# Fitting a nanobody to the PH domain of Rho guanine nucleotide exchange factor 6

A surface that mixes hydrophobic side chains with exposed backbone poses a chemical problem: a binder must cover the greasy groups without stranding polar ones away from water. Here that surface belongs to the PH domain of mouse Rho guanine nucleotide exchange factor 6. All structures, and every gain or loss in binding, come from computation and are untested by experiment.

Target: DIKTLGNVIFMSQVVMQHGACEEKEERYFLLFSSVLIMLSASPRMSGFMYQGKIPIAGMVVNRLDEIEGSDCMFEITGSTVERIVVHCNNNQDFQEWMEQLNRLTK

Starting nanobody: EVQLVESGGGLVQPGGSLTLSCAASGFAVRDNFMAWYRQAPGKKRELVAGIYSSGLRQYMDSVKGRFTISRDNAKNSVYLQMNSLRAEDTAVYYCATLIFDGGRPFMVWGQGTLVTVSS

Structure prediction before any mutation:
């Protein structure tokens, strides 16, 4: 139900990789206070297709931008989610994701 | 019941300016993510600018510094100020918000307003 999720805090397009898989997939990440929702572009519907969600509870976020070649990247891990590497489109989005995710997970 | 009505589009020369308006009904703009998207012929609809309930504003790279999204909560409206317009900004511009039905997100769009940048 829409009303139970509250307001979206931040949203952006990202490129996502699961685990050690080299396959990169375009996604839209929508951040809420209790959950991160992952979408992809819908070829036949207005806007988006739902791909999944990751609860904020138990989520661990680590920035990767201190590693050469990993600018604007971070990872999501935790007991409830397989490692995801996230590539932001630009530094402004990256800094906002770090700010908001650190605030919610700490 | 959610409605979005765009206005303000038109023909403008390169380097010119336009202000787009979006009047919303059926919900409060202050409480929701609001956005402007655009679609040029033969291209996918793309996010131009967004404004969150927190007041955070977000822009695609090619419009940063030229476009400004804003809202007027009393008028329940969202605006896009477009300056230094370029030919590549020619598109139909859509006001948009997210709704969720059964936990699944859907974008609600207005009818769109055409912006043509041509000399």
């Amino acid at each position: 139900d829409i009303k139970t999720l509250g307001n979206v805090i931040f949203m952006s397009q990202v490129v996502m990789q699961h685990g050690a898989c080299e396959e990169k997939e375009e996604r839209y990440f929508l951040l809420f206070s209790s959950v991160l929702i992952m979408l992809s572009a819908s070829p036949r519907m207005s806007g988006f297709m739902y791909q999944g969600k990751i609860p904020i509870a138990g989520m661990v976020v680590n920035r990767l931008d201190e590693i050469e070649g990993s600018d604007c990247m971070f990872e999501i891990t935790g007991s409830t989610v397989e490692r995801i590497v996230v590539h932001c489109n630009n530094n402004q989005d990256f800094q906002e994701w770090m700010e908001q995710l650190n605030r919610l997970t700490k | 019941e959610v409605q979005l009505v765009e206005s303000g589009g038109g023909l403008v020369q390169p380097g010119g300016s336009l202000t787009l308006s979006c009047a919303a009904s059926g919900f409060a703009v202050r409480d929701n993510f609001m956005a402007w998207y655009r679609q040029a012929p033969g291209k996918k609809r793309e996010l131009v600018a967004g404004i969150y309930s927190s007041g955070l504003r977000q822009y695609m790279d090619s419009v940063k510094g030229r476009f400004t999204i804003s809202r007027d909560n009393a008028k329940n409206s969202v605006y896009l100020q477009m300056n230094s317009l370029r030919a590549e900004d020619t598109a139909v511009y859509y006001c948009a918000t997210l709704i969720f039905d059964g936990g699944r997100p859907f974008m609600v769009w207005g009818q769109g307003t055409l912006v043509t940048v041509s000399s």

Numbering is sequential along each chain and follows no antibody scheme. Residues belong to the nanobody unless marked as the target's. Each variant is built from and compared with the running best, initially the starting design.

## The target's strand and N-terminal segment

Q: Gln58 in CDR2 hydrogen-bonds to the backbone of target Met11. What does p.Gln58Ser do?

A: It is predicted to weaken binding greatly and is discarded. No reliable pose emerges, but serine is probably too short to reach that backbone.

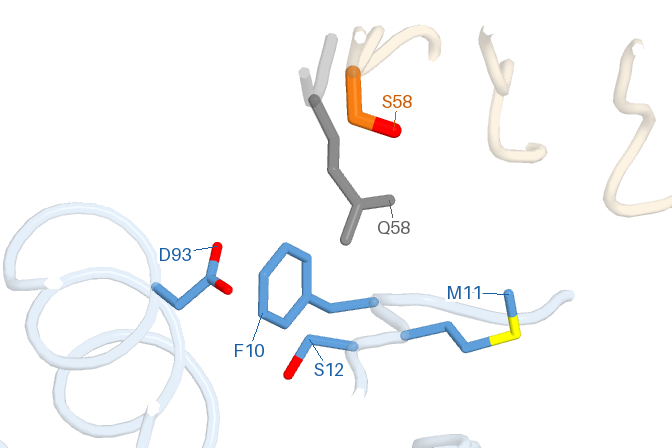
Replacement p.Gln58Ser, with the old side chain gray, the new one orange, and target Phe10, Met11 and Ser12 blue. These views use one predicted model apiece and draw its polar contacts as dashes; only those that persist from model to model count as bonds in the text.

Q: In CDR3, Ile99 touches target Ile2, while Phe100 meets target Leu5 and Phe32. What about p.Ile99Phe with p.Phe100Asp?

A: Predicted affinity rises, making this the running best. Phe99 spans target Ile2, Lys3 and Thr4, while Asp100 touches target Leu5 and forms a backbone hydrogen bond with target Lys3. Phe27 and Asn32 also reach target Thr4. Closer engagement of this segment may explain the gain, though neither replacement is isolated.

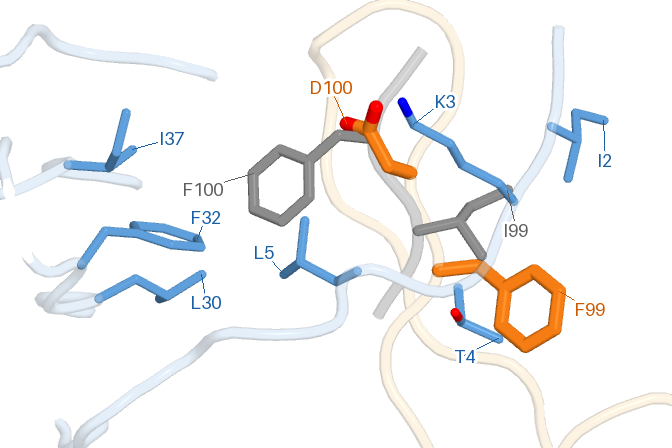
Replacements p.Ile99Phe and p.Phe100Asp beside target Ile2, Lys3, Thr4 and Leu5.

Q: Asn32 hydrogen-bonds to target Thr4 and Gly6, Tyr52 lies along target Val8 to Met11, and Phe99 and Asp101 share target Ile2. How do p.Asn32Thr, p.Tyr52Trp, p.Phe99Tyr and p.Asp101Ser fare together?

A: They are expected to hurt badly and are dropped. The complex cannot be modelled confidently. Tryptophan may fit the strand poorly, but any of the four could contribute.

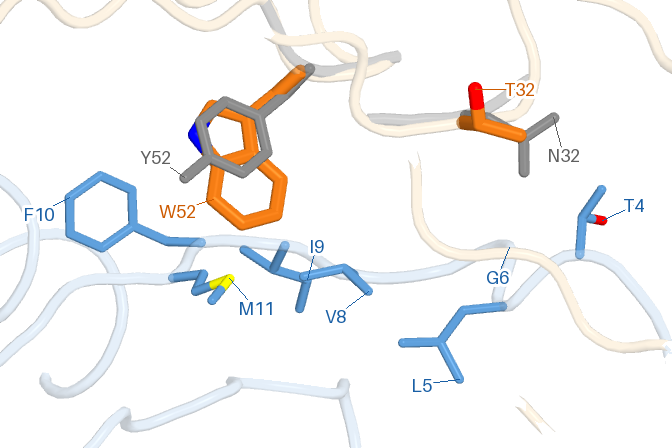
Replacements p.Tyr52Trp and p.Asn32Thr, laid onto the earlier pose, near target Thr4, Gly6 and Met11.

Q: Ser53 has no lasting target contact. Does p.Ser53Ala matter?

A: It is predicted to be beneficial and joins the running best. Ala53 only grazes target Gly6, so the contacts do not explain the gain.

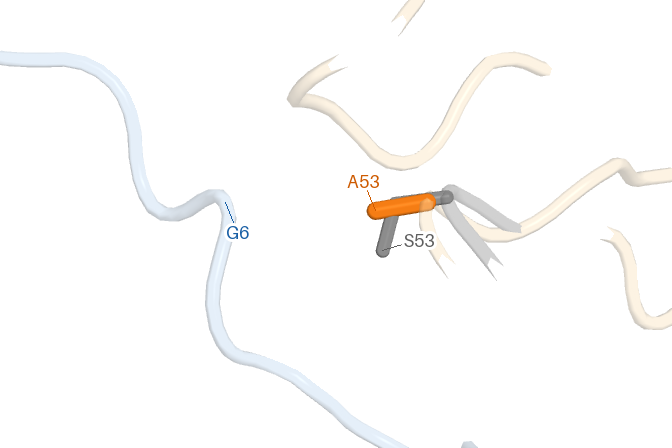
Replacement p.Ser53Ala near target Gly6.

## CDR3 and the hydrophobic face

Q: Pro105 rests against target Leu5, Leu30 and Leu39. What follows from p.Pro105Ile?

A: Predicted affinity falls, and the running best stands. Ile105 keeps only target Leu39, Leu98 loses its backbone bond to target Leu5, and CDR1 leaves target Thr4. Proline may support this particular loop arrangement.

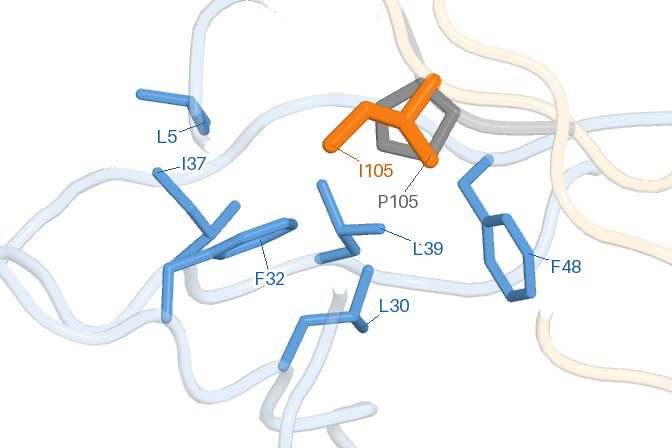
Replacement p.Pro105Ile among target Leu5, Leu30 and Leu39.

Q: Asp31 brushes target Gly6, Asp101 touches target Ile2, Pro105 meets the target leucines, and Met107 contacts target Ser46 and Phe48. What of p.Asp31Gly, p.Asp101Tyr, p.Pro105Trp and p.Met107Val?

A: The set is predicted to be strongly deleterious and is rejected. Without a dependable pose, crowding by tryptophan is just one possible cause.

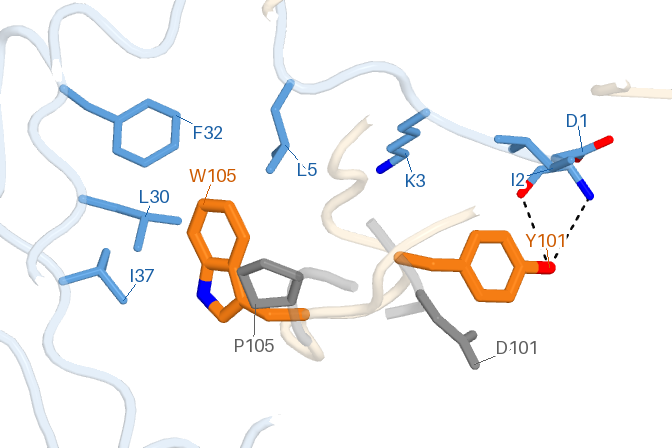
Replacements p.Pro105Trp and p.Asp101Tyr near target Ile2, Leu5 and Leu30.

Q: Leu56 lies against target Phe10 and Glu96, and Leu98 against target Leu5. What happens with p.Leu56Asn and p.Leu98Thr?

A: Predicted affinity falls sharply, so both leucines stay. The binding geometry is uncertain, but these more polar side chains plausibly sacrifice hydrophobic packing at one or both sites.

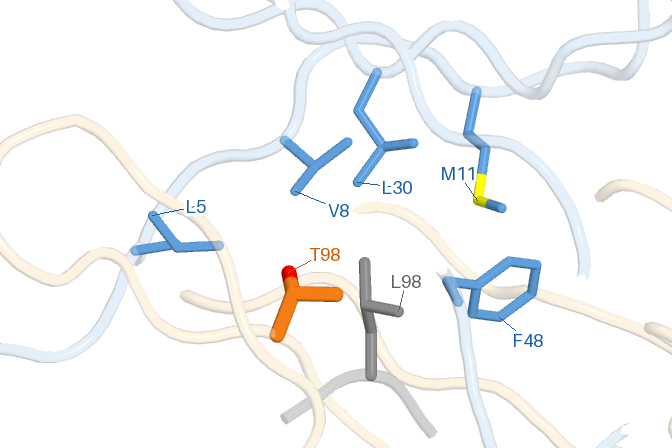
Replacement p.Leu98Thr near target Leu5, Met11 and Leu30.

Q: Asp100 touches target Leu5 and pairs with the backbone of target Lys3. What does the reversal p.Asp100Phe do?

A: It is expected to hurt, and this variant is set aside. Phe100 reaches target Ile2, Leu5, Phe32 and Ile37, but the pose shifts, losing the backbone bonds to target Lys3 and Leu5. Here the added packing apparently fails to repay that loss.

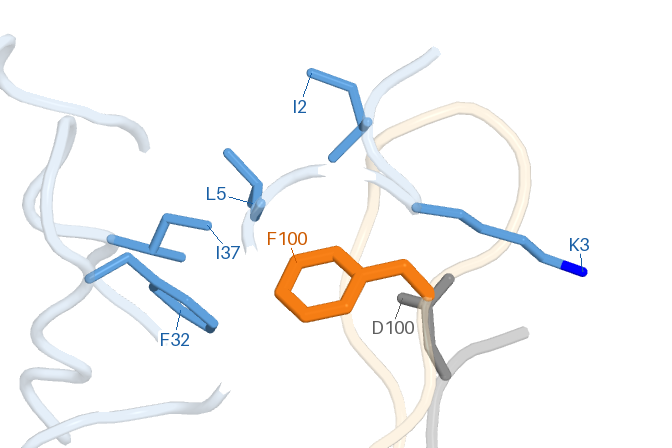
Replacement p.Asp100Phe among target Ile2, Leu5, Phe32 and Ile37.

Q: Phe106 leans on target Ile2. How does p.Phe106Leu compare?

A: It is predicted to weaken binding, so phenylalanine remains. Leu106 has no persistent contact, Asp101 leaves target Ile2, and Met107 loses its backbone bond to target Ser46. The ring may brace its neighbours.

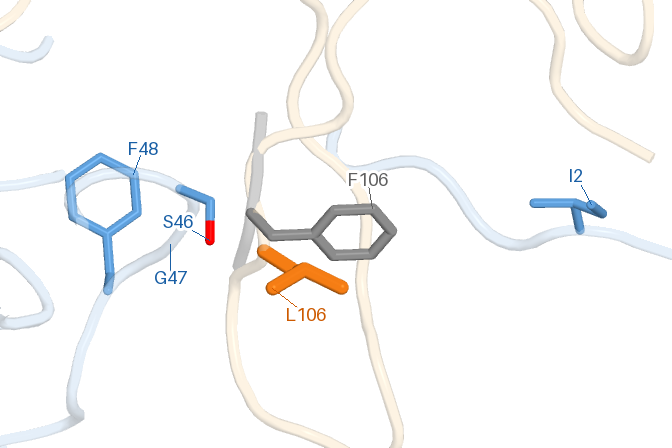
Replacement p.Phe106Leu near target Ile2, Ser46 and Phe48.

Q: Leu98 both touches target Leu5 and bonds to its backbone. What is the effect of p.Leu98Phe?

A: The replacement is predicted to be deleterious and is not kept. Phe98 meets target Met11, Leu30 and Phe48 instead, while Pro105 loses target Leu39. The larger ring seems to rearrange the loop at a net cost.

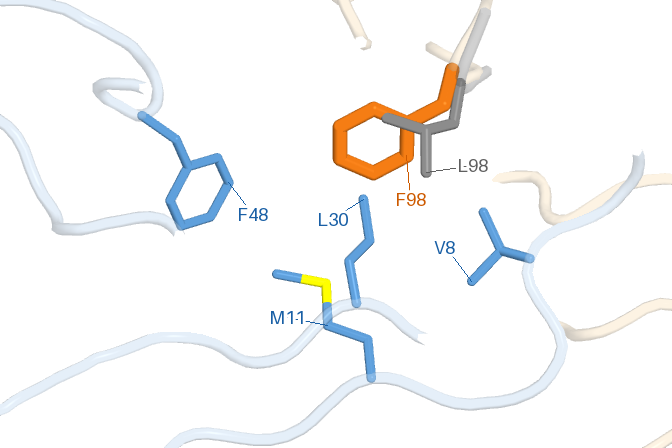
Replacement p.Leu98Phe near target Met11, Leu30 and Phe48, with the old binder laid onto the new pose.

## Around target Met11 and Phe48

Q: Tyr52 and Leu56 share target Phe10, while Phe99 and Asp100 cover target Ile2 to Leu5. What comes of p.Tyr52Thr, p.Leu56Ile, p.Phe99Tyr and p.Asp100Gly?

A: Predicted affinity falls steeply, and none is retained. No trustworthy structure results. Losing the ring at 52 or loosening CDR3 with glycine could be responsible.

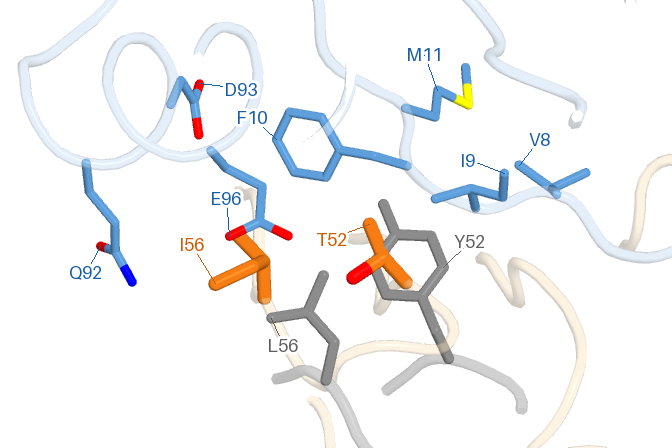
Replacements p.Tyr52Thr and p.Leu56Ile beside target Phe10, Met11 and Glu96.

Q: Met107 rests on target Phe48 and makes a backbone hydrogen bond with target Ser46. What about p.Met107Asp?

A: It is expected to hurt severely, so methionine stays. Although the pose is unresolved, a short, charged side chain is probably a poor partner for the target's aromatic ring.

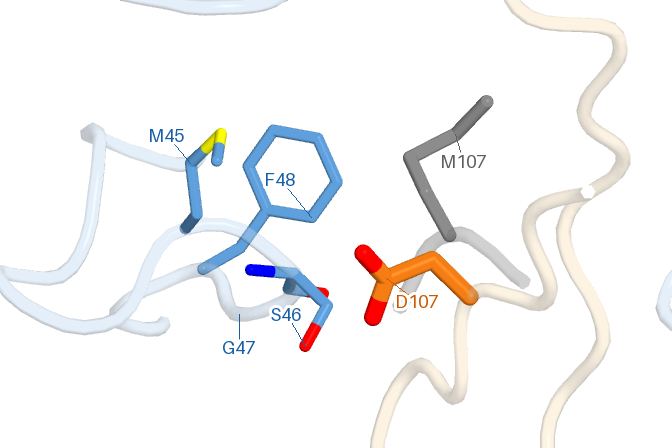
Replacement p.Met107Asp, laid onto the earlier pose, near target Ser46 and Phe48.

Q: Phe27 touches target Thr4, Tyr52 follows the target strand, and Phe99 and Phe106 meet target Ile2. How do p.Phe27Asn, p.Tyr52Met, p.Phe99Gln and p.Phe106Arg fare?

A: They are predicted to weaken binding greatly and are discarded. The nanobody has no convincing placement. Removing four aromatic rings probably strips away packing, though their individual costs are unknown.

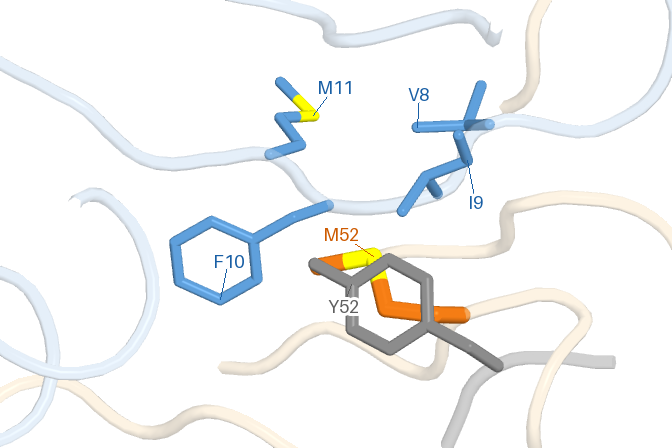
Replacement p.Tyr52Met beside target Val8 to Met11.

Q: Tyr52 covers target Val8 to Met11 and hydrogen-bonds to the latter's backbone. What does p.Tyr52Leu do alone?

A: It is predicted to be highly deleterious, and tyrosine stays. No reliable pose is available, but leucine lacks both the flat ring and the hydroxyl, suggesting that hydrophobicity alone is insufficient here.

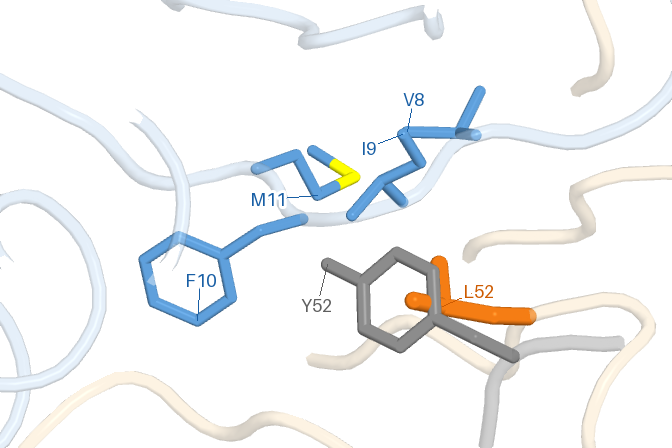
Replacement p.Tyr52Leu beside target Val8 to Met11.

Q: Gln58 touches target Phe10 and bonds to target Met11, while Met107 engages target Ser46 and Phe48. What follows from p.Gln58Met with p.Met107His?

A: Predicted affinity falls far, and the pair is dropped. The geometry is uncertain. Methionine cannot reproduce the amide's hydrogen bonding and histidine adds polarity beside a ring, so either could be at fault.

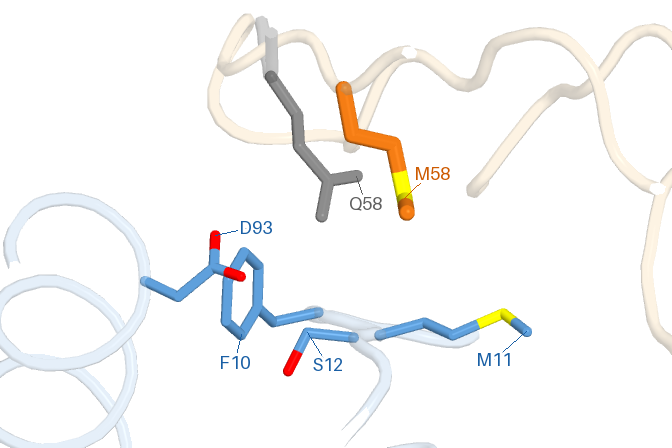
Replacement p.Gln58Met near target Phe10 and Met11.

Q: Phe33 touches target Met11, Arg57 has no stable target partner, Asp100 meets target Lys3 and Leu5, and Pro105 sits on the target leucines. What of p.Phe33Leu, p.Arg57Leu, p.Asp100Phe and p.Pro105Ile?

A: Together they are predicted to strengthen binding, giving a new running best. Leu33 keeps target Met11, and Leu57 makes no lasting contact. Phe100 covers target Ile2, Leu30 and Phe32. Ile105 meets target Ile2, Leu39 and Phe48, forming a backbone hydrogen bond with the last. The backbone bonds to target Lys3 and Leu5 disappear.

Both CDR3 replacements are expected to hurt singly, so context matters. Jointly they may reseat the loop on the hydrophobic face, although Leu33 and Leu57 could also contribute.

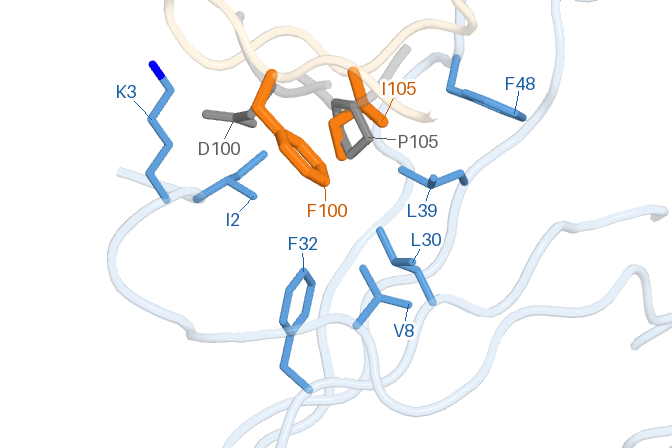
Replacements p.Pro105Ile and p.Asp100Phe among target Ile2, Leu30, Phe32, Leu39 and Phe48.

Q: In this background, Gln58 still engages target Phe10 and Met11, and Met107 touches target Phe48. How do p.Gln58Met and p.Met107His fare now?

A: They are again expected to hurt greatly and are rejected. No credible pose emerges, and the altered CDR3 apparently cannot compensate for them.

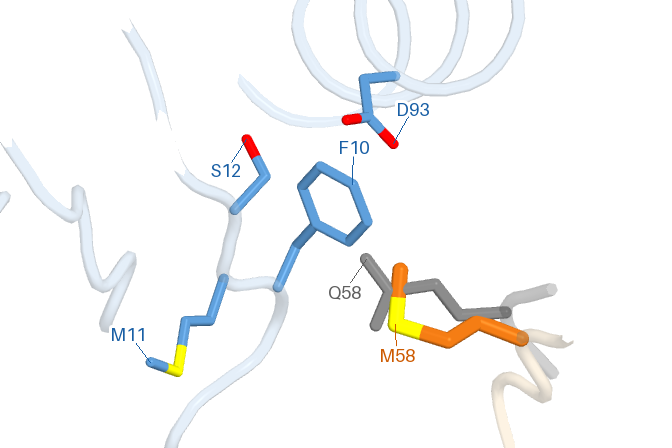
Replacement p.Gln58Met beside target Phe10, Met11 and Ser12.

## The whole interface

The overall best carries p.Phe33Leu, p.Ser53Ala, p.Arg57Leu, p.Ile99Phe and p.Pro105Ile, with position 100 back at phenylalanine. Its predicted binding is far better than that of the start, and its interface is modelled with moderate confidence.

Final nanobody: EVQLVESGGGLVQPGGSLTLSCAASGFAVRDNLMAWYRQAPGKKRELVAGIYASGLLQYMDSVKGRFTISRDNAKNSVYLQMNSLRAEDTAVYYCATLFFDGGRIFMVWGQGTLVTVSS

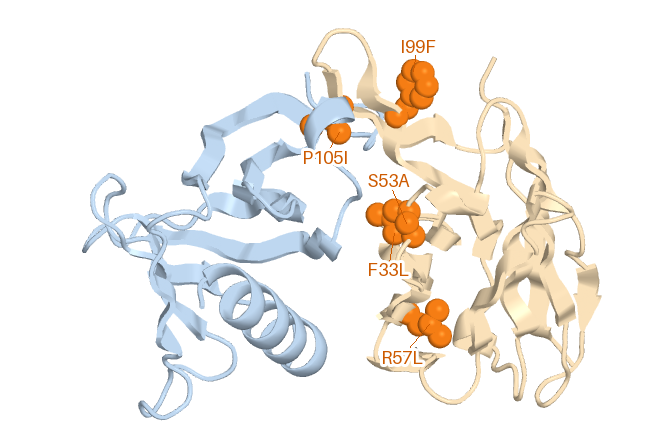
The final complex, with the target pale blue, the binder pale orange and side chains differing from the start as orange spheres.

Along the target strand from Val8 to Met11, the predictions favor side chains that both pack and hydrogen-bond to backbone: aromatic Tyr52 and the long amide of Gln58. Small Ala53 and hydrophobic Leu33 and Leu56 accompany them, while framework Lys64, never varied, bonds to target Gln92.

On the hydrophobic face, they favor nonpolar CDR3 side chains: leucine over phenylalanine at 98, Met107 against target Phe48, and Phe100 with Ile105 over target Ile2, Leu30, Phe32 and Leu39. That pair is favored only as tested together, alongside Leu33 and Leu57.

The predictions argue against removing the phenol at 52, shortening 58 to serine, placing a negative charge at 107 or, in the background tested, losing the ring at 106.